Scientist: The target is a DUF6429 domain-containing protein from Effusibacillus, with this sequence: MKDEDVHLKQHIKELTLLLLYLNSWMEKEWGFEYRRSWKGYDFGALNELAEEGVITDSRRSKSVGITEAGEKKAKELMKKYLME

The starting minibinder, our first template, is: GRRRRRRLRRMLEAAEEEEDPLERLVSLNEAFQEFVEDVGFDDVDGEEFGEYVNEYQQYFYEYFKKEKNELVLLLALILAIRFVMLYRRKKAQ

Folding the sequences together gives this model.
């Protein structure tokens, strides 16, 4: 009953991170490289991903940052969902 | 891309008129598929394609706010990922 809702929310969160990563690009600023991706996803999922340290979110930006932990997790999710 | 994004937006707005959640999902997917076929992948870089996918996904986000239909949202994410994987395969050729 409620367990199915928990699994759906987890899948939505994981696929959101995966899509963020697949659509991401690199920016270079002052010798630093940052991975960015556009923000147009469920705010609940983005908030949870930010709390887990896999993305960084700025209220004024149309994009989020993907952390090194987020990139590692996204690569694990590619294996889980895309058999890579 | 500003001109192509305006065209995409018009196509998605026309498709958004469906009231039934699954019919709306189908209509939006068909509109995006038609847009991608018209534009082709050769002249679109990854950042630009990501913007198109993001625009497409925002229409489902608005719907999620009103309907709270997590299954439709999940299906929308799966379809968006499929479009991205098709793009990546084409660019790898």
């Amino acid at each position: 009953m409620k367990d199915e809702d928990v699994h759906l929310k987890q899948h939505i969160k994981e696929l959101t991170l995966l899509l963020l990563y697949l659509n991401s690009w690199m920016e270079k600023e002052w010798g630093f490289e940052y991975r960015r991706s556009w923000k147009g996803y469920d705010f609940g999922a983005l908030n949870e991903l930010a709390e887990e340290g896999v993305i960084t979110d700025s209220r004024r930006s149309k994009s989020v940052g993907i952390t090194e932990a987020g990139e590692k997790k996204a690569k694990e999710l590619m294996k889980k969902y895309l058999m890579e | 891309g500003r001109r192509r994004r305006r065209r995409l937006r018009r196509m998605l707005e026309a498709a958004e008129e469906e009231e039934d959640p699954l019919e709306r999902l189908v209509s939006l997917n068909e509109a995006f598929q038609e847009f991608v076929e018209d534009v082709g992948f050769d002249d679109v870089d990854g950042e630009e394609f990501g913007e198109y996918v993001n625009e497409y996904q925002q229409y489902f986000y608005e719907y999620f706010k009103k309907e709270k239909n997590e299954l439709v949202l999940l299906l929308a994410l799966i379809l968006a990922i499929r479009f991205v994987m098709l793009y990546r395969r084409k660019k790898a050729q």

Colleague: Every structure and binding outcome here is computed, not measured.

Scientist: The first mutant puts isoleucine in place of Gly50, alanine in place of Leu74 and alanine in place of Val84. Gly50 grazes the target's Asn23 and Trp38, Leu74 meets its His11 and Ile12, and Val84 its Leu22. Is predicted binding lower or higher?

Colleague: Far lower, with no reliable bound structure. The alanines may remove useful nonpolar surface, and isoleucine may crowd a tight spot.

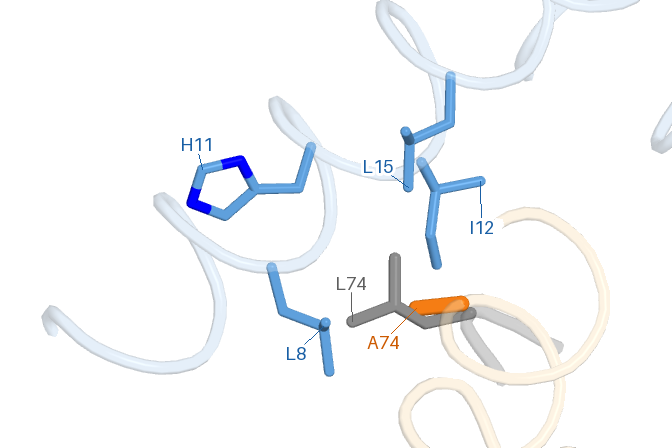
Alanine in place of Leu74 near target Leu8, His11, Ile12 and Leu15, with the old side chain gray, the new orange and the target blue. Throughout, dashed lines are the polar contacts of just the one model drawn; a bond that most other predictions lack is treated as absent in the text.

Scientist: Take asparagine in place of both Glu47 and Glu51, and phenylalanine in place of Met85. Glu47 skims the target's Trp38, Glu51 rests on it, and Met85 touches target Leu22 and Leu82. Does this match, exceed or fall short of the template?

Colleague: Predicted binding falls far short. No dependable complex emerges, so contacts cannot tell us why.

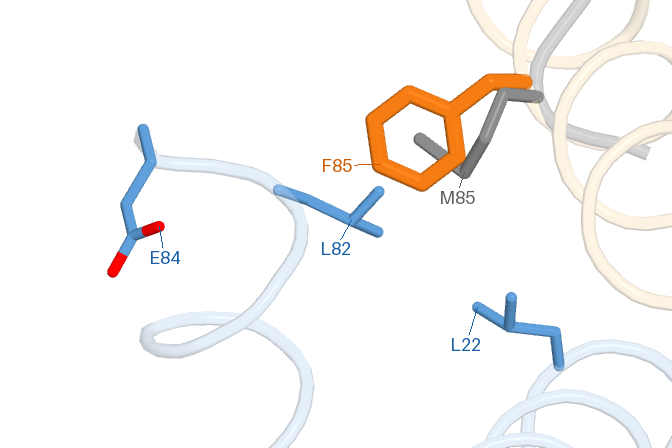
Phenylalanine in place of Met85, with target Leu22, Leu82 and Glu84.

Scientist: Now tyrosine in place of Phe64, valine in place of Leu73 and glutamine in place of Leu77. Phe64 touches the target's Asp42, Leu73 its Ile12, and Leu77 its Ile12, Leu15 and Tyr41. Which way does binding move?

Colleague: Downward, in the prediction. Tyr64 makes no lasting contact, while Val73 keeps target Ile12. Gln77 hydrogen-bonds to the target's Thr16 and Ile12 backbone but leaves Tyr41. Lost packing may outweigh those bonds.

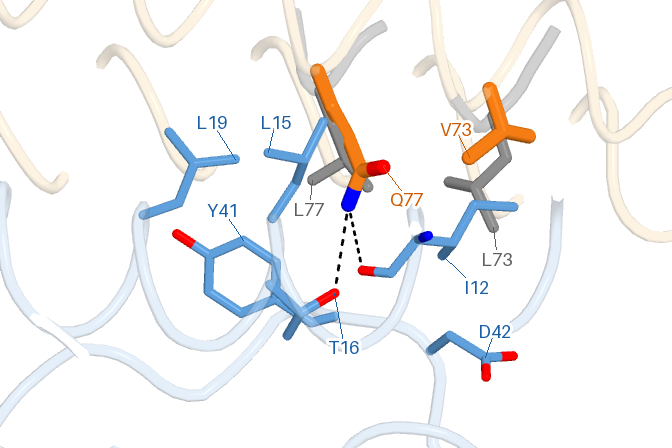
Glutamine in place of Leu77 and valine in place of Leu73, with target Ile12, Leu15, Thr16 and Tyr41.

Scientist: Is leucine in place of Ile81, which sits against the target's Leu15, Leu18 and Leu19, beneficial, detrimental or neutral?

Colleague: Predicted to be neutral, so the template stays. Leu81 trades target Leu15 for Leu82. A similarly sized aliphatic side chain apparently fills this hydrophobic patch about as well.

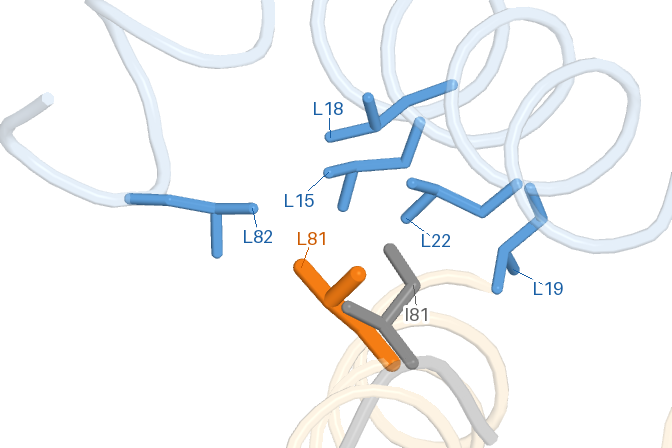
Leucine in place of Ile81, with target Leu15, Leu18, Leu19 and Leu82.

Scientist: Would glutamine in place of Leu77 alone, beside the target's Ile12, Leu15 and Tyr41, bind better or worse?

Colleague: Worse, as modelled. It forms the same hydrogen bonds and reaches target Leu19, but again loses Tyr41. Burying an amide means stripping away its water, a cost those bonds may not repay.

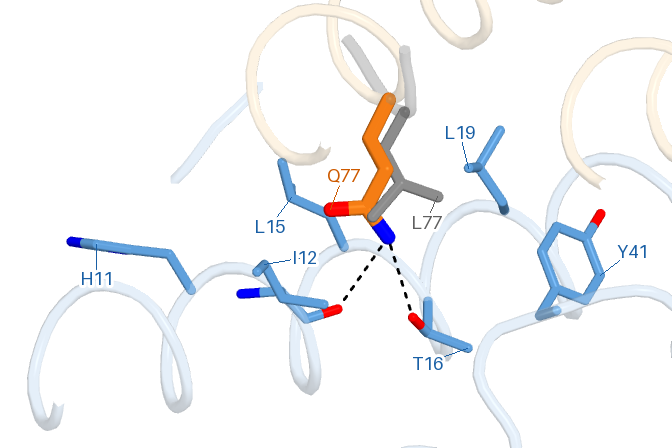
Glutamine in place of Leu77, with target Ile12, Leu15, Thr16, Leu19 and Tyr41.

Scientist: Consider tyrosine in place of Leu73, leucine in place of Ile78 and threonine in place of Val84. Leu73 touches the target's Ile12, Ile78 just reaches its Leu15, and Val84 meets its Leu22. Does this mutant retain less affinity?

Colleague: No, its predicted affinity is higher, and it becomes the template. Tyr73 keeps target Ile12 and hydrogen-bonds to the Asp42 backbone. Leu78 settles against target Leu15. Thr84 keeps target Leu22 and hydrogen-bonds to Asn23. Adding polar bonds while preserving packing plausibly helps, though no single mutation can be credited.

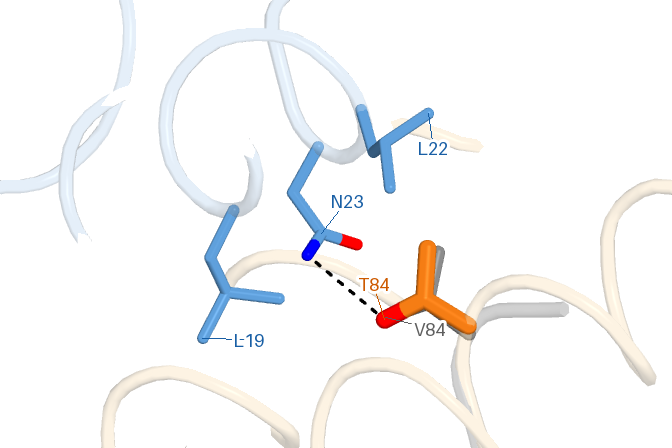
Threonine in place of Val84, with target Leu19, Leu22 and Asn23.

Scientist: Next come asparagine in place of Tyr73, methionine in place of Leu74 and phenylalanine in place of Ile81. Tyr73 bridges the target's Ile12 and Asp42, Leu74 lines its helix from Leu8 to Leu15, and Ile81 meets its Leu15, Leu18 and Leu19. Lower or higher?

Colleague: Predicted binding is much lower. Asn73 loses target Asp42, and both Met74 and Phe81 lose target Leu15. The ring shifts toward the target's Leu22 and Leu82, perhaps too bulky for the original niche.

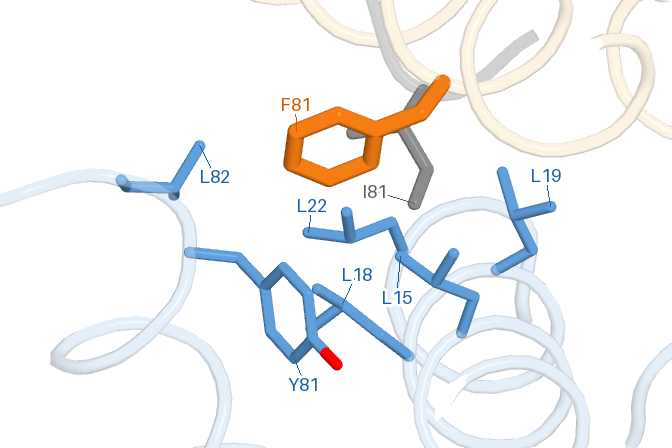
Phenylalanine in place of Ile81, with target Leu15, Leu18, Leu19, Leu22 and Leu82.

Scientist: Try isoleucine in place of Val53, alanine in place of Glu70 and leucine in place of Tyr73. Val53 touches the target's Leu19, Glu70 forms a salt bridge with its Lys9, and Tyr73 bonds to its Asp42 backbone. Does this keep up with the template?

Colleague: It falls short in the prediction. Ile53 moves to target Asn23, Ala70 keeps only target Leu8, and Leu73 only target Ile12. Both polar links disappear, which may contribute.

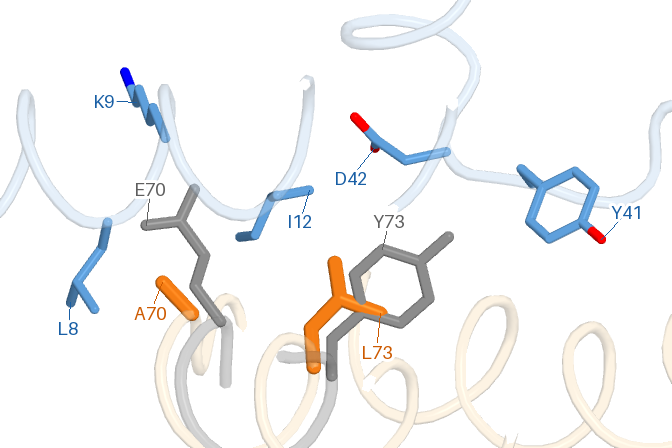
Alanine in place of Glu70 and leucine in place of Tyr73, with target Leu8, Lys9, Ile12 and Asp42.

Scientist: Where does binding go with lysine in place of Glu47, which now lies against the target's Trp25 and Trp38?

Colleague: Upward, by prediction, making this the template. Lys47 touches the same tryptophans, so contacts alone don't explain it. A positive charge may suit their aromatic faces and the target's nearby Glu27.

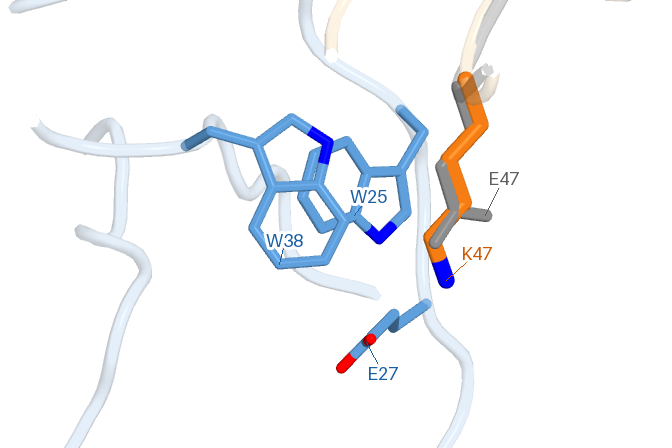
Lysine in place of Glu47, with target Trp25, Glu27 and Trp38.

Scientist: How would you label arginine in place of Leu71, isoleucine in place of Leu74 and glutamine in place of Leu77? Leu71 brushes the target's Leu8, both others touch its Ile12 and Leu15, and Leu77 also meets its Tyr41.

Colleague: Neutral in the prediction, and not carried forward. Arg71 forms a salt bridge with target Glu4, Ile74 trades target Leu15 for Leu8, and Gln77 repeats its hydrogen bonds. The salt bridge might offset the glutamine's earlier cost.

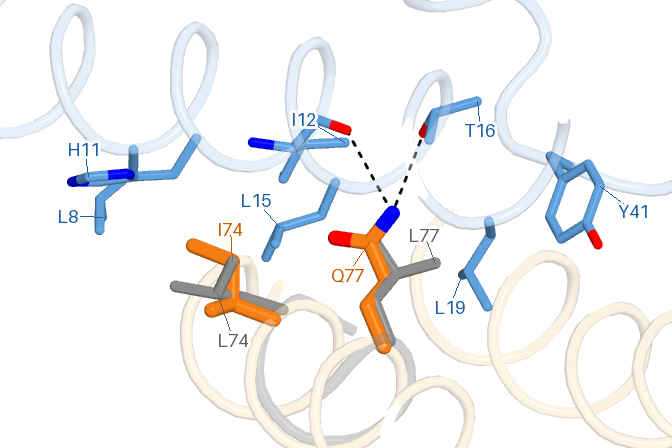
Glutamine in place of Leu77 and isoleucine in place of Leu74, with target Leu8, Ile12, Leu15 and Thr16.

Scientist: Take methionine in place of Gly50, tryptophan in place of Tyr61 and tyrosine in place of Ala80. Gly50 grazes the target's Asn23 and Trp38, Tyr61 lies on its Tyr41 and Asp42, and Ala80 on its Leu19. Better or worse?

Colleague: Predicted to be far worse, with no trustworthy bound arrangement. Every side chain grows, so crowding is plausible.

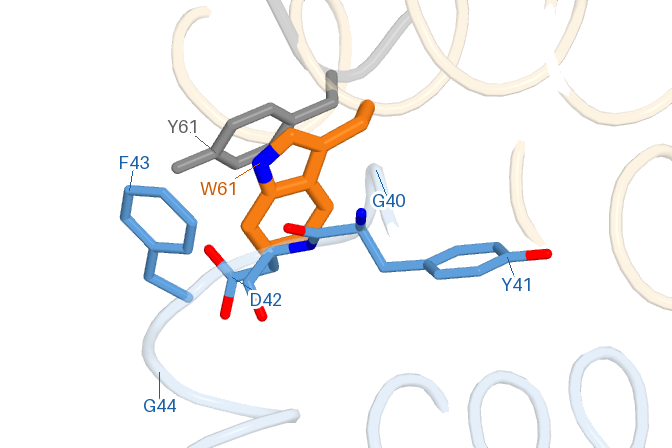
Tryptophan in place of Tyr61, overlaid on the template's pose, with target Tyr41, Asp42 and Phe43.

Scientist: Now tyrosine in place of Lys47, aspartate in place of Glu51 and tryptophan in place of Tyr73. The first two positions touch the target's Trp38, Lys47 also its Trp25, and Tyr73 its Ile12 and Asp42. Is less affinity retained?

Colleague: Yes, predicted affinity is lower. Tyr47 and Asp51 keep their partners. Trp73 adds target Tyr41 but loses the Asp42 backbone bond. Losing that bond or the lysine's charge could be responsible.

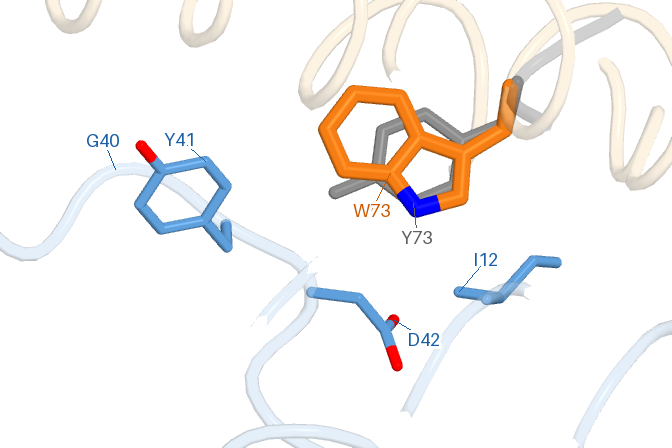
Tryptophan in place of Tyr73, with target Ile12, Tyr41 and Asp42.

Scientist: What about tryptophan in place of both Gly50 and Leu71, and phenylalanine in place of Ile81? Gly50 skims the target's Asn23 and Trp38, Leu71 skims its Leu8, and Ile81 nestles among its leucines. Is binding lower or higher?

Colleague: Far lower, as computed. Trp50 presses on target Asn23 and Trp38, while the binder's Lys47 and Glu51 lose their tryptophan contacts, suggesting a wedge. Trp71 meets target Leu8, and Phe81 exchanges target Leu19 and Leu82 for Leu22 and Tyr81.

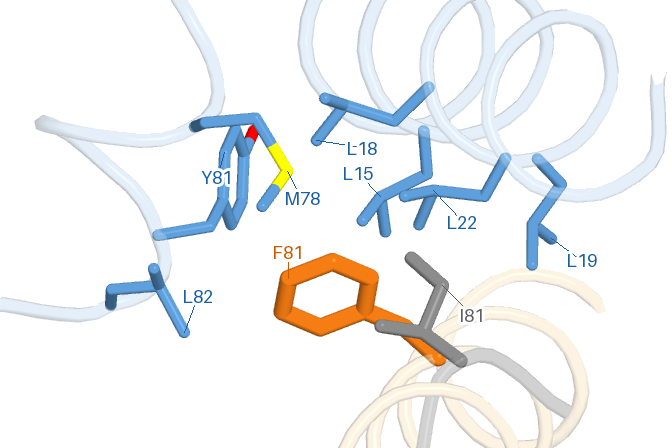
Phenylalanine in place of Ile81, with target Leu15, Leu18, Leu22 and Tyr81.

Scientist: Consider leucine in place of both Phe49 and Tyr73, and alanine in place of Leu77. Phe49 brushes the target's Asn23, Tyr73 bonds to its Asp42, and Leu77 meets its Ile12, Leu15 and Tyr41. Is the template matched, exceeded or missed?

Colleague: Missed by a wide margin in predicted binding, with no reliable complex. Shrinking these side chains may hollow out the interface.

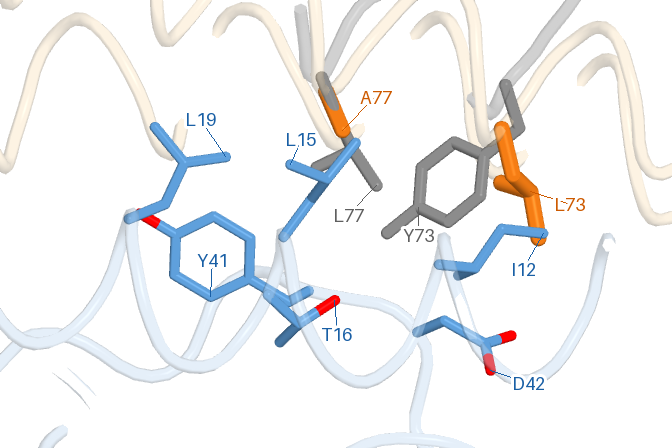
Alanine in place of Leu77 and leucine in place of Tyr73, with target Ile12, Leu15, Tyr41 and Asp42.

Scientist: Which direction does binding take with lysine in place of Glu70? The glutamate pairs with the target's Lys9 and touches its Ile12, but sits near its Asp5.

Colleague: The prediction stays essentially flat, so Glu70 remains. Lys70 touches target Leu8 and Ile12. Losing the salt bridge may be balanced by relieving repulsion from Asp5.

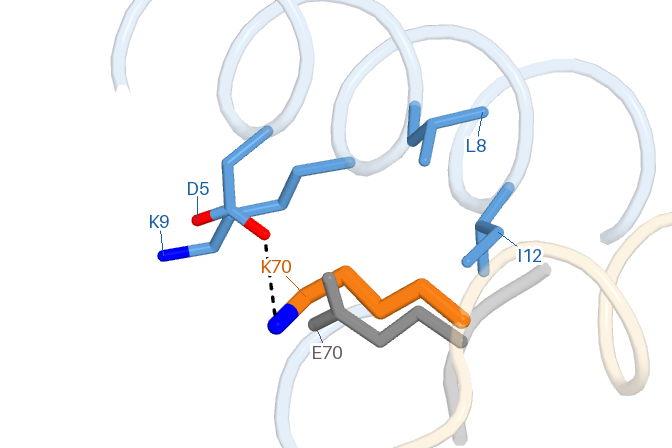
Lysine in place of Glu70, with target Asp5, Leu8, Lys9 and Ile12.

Scientist: What label fits isoleucine in place of Glu70, valine in place of Tyr73 and glutamate in place of Leu74? All touch the target's Ile12, with Glu70 also meeting its Lys9, Tyr73 its Asp42, and Leu74 its His11 and Leu15.

Colleague: Detrimental, as predicted. Ile70 lies against target Lys9 without a salt bridge, Val73 loses target Asp42, and Glu74 hydrogen-bonds to target His11 but leaves Leu15. A charge may sit poorly on this largely nonpolar surface.

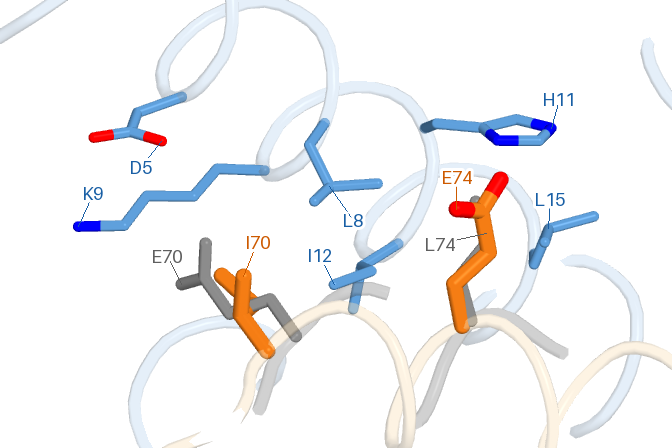
Isoleucine in place of Glu70 and glutamate in place of Leu74, with target Lys9, His11, Ile12 and Leu15.

Scientist: Take arginine in place of Ser27, methionine in place of Phe32 and isoleucine in place of Met85. Only Met85 steadily touches the target, at Leu22 and Leu82. Better or worse?

Colleague: Worse, in the prediction. Ile85 keeps both partners and the others still make no lasting contact, so the contacts offer no explanation. The binder's own fold might be affected.

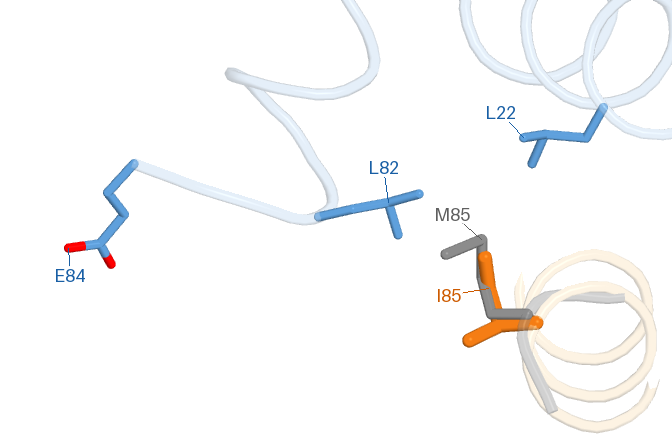
Isoleucine in place of Met85, with target Leu22, Leu82 and Glu84.

Scientist: Which design comes out best overall?

Colleague: The template carrying Lys47, Tyr73, Leu78 and Thr84. It has a confidently modelled interface and is predicted to bind far better than the start: GRRRRRRLRRMLEAAEEEEDPLERLVSLNEAFQEFVEDVGFDDVDGKEFGEYVNEYQQYFYEYFKKEKNELVYLLALLLAIRFTMLYRRKKAQ

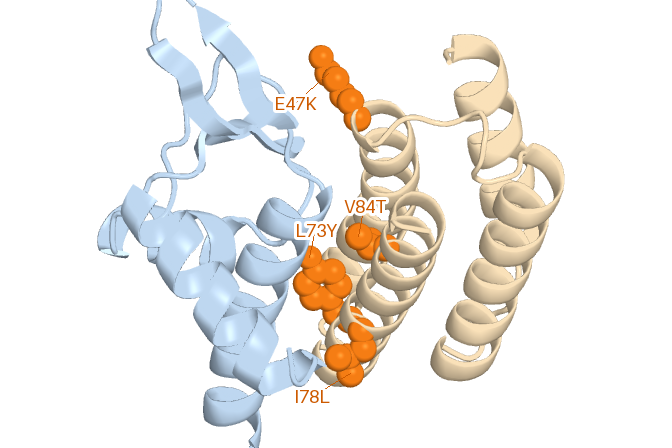
The final complex, with the target pale blue, the binder pale orange and the mutated side chains as orange spheres.

Scientist: So what does this target want from a binder?

Colleague: The predictions favor aliphatic side chains at binder positions 74, 77, 78 and 81, covering the target's Ile12, Leu15, Leu18 and Leu19, with Met85 against its Leu22 and Leu82. Leucine or isoleucine serves at 81. Around that core, they favor Tyr73 and Thr84, which combine packing with hydrogen bonds, although these arrive together with Leu78. On the binder's other contacting helix, Tyr61 lies along target Tyr41 and Asp42, and lysine beats glutamate at 47, beside the target's tryptophans. Position 70 accepts either charge.

The predictions disfavor glutamine at 77 on its own. With less certainty, since these mutations always come in combinations, they also argue against enlarging Gly50, placing phenylalanine at 81, replacing Tyr73, or trimming the core leucines to alanine.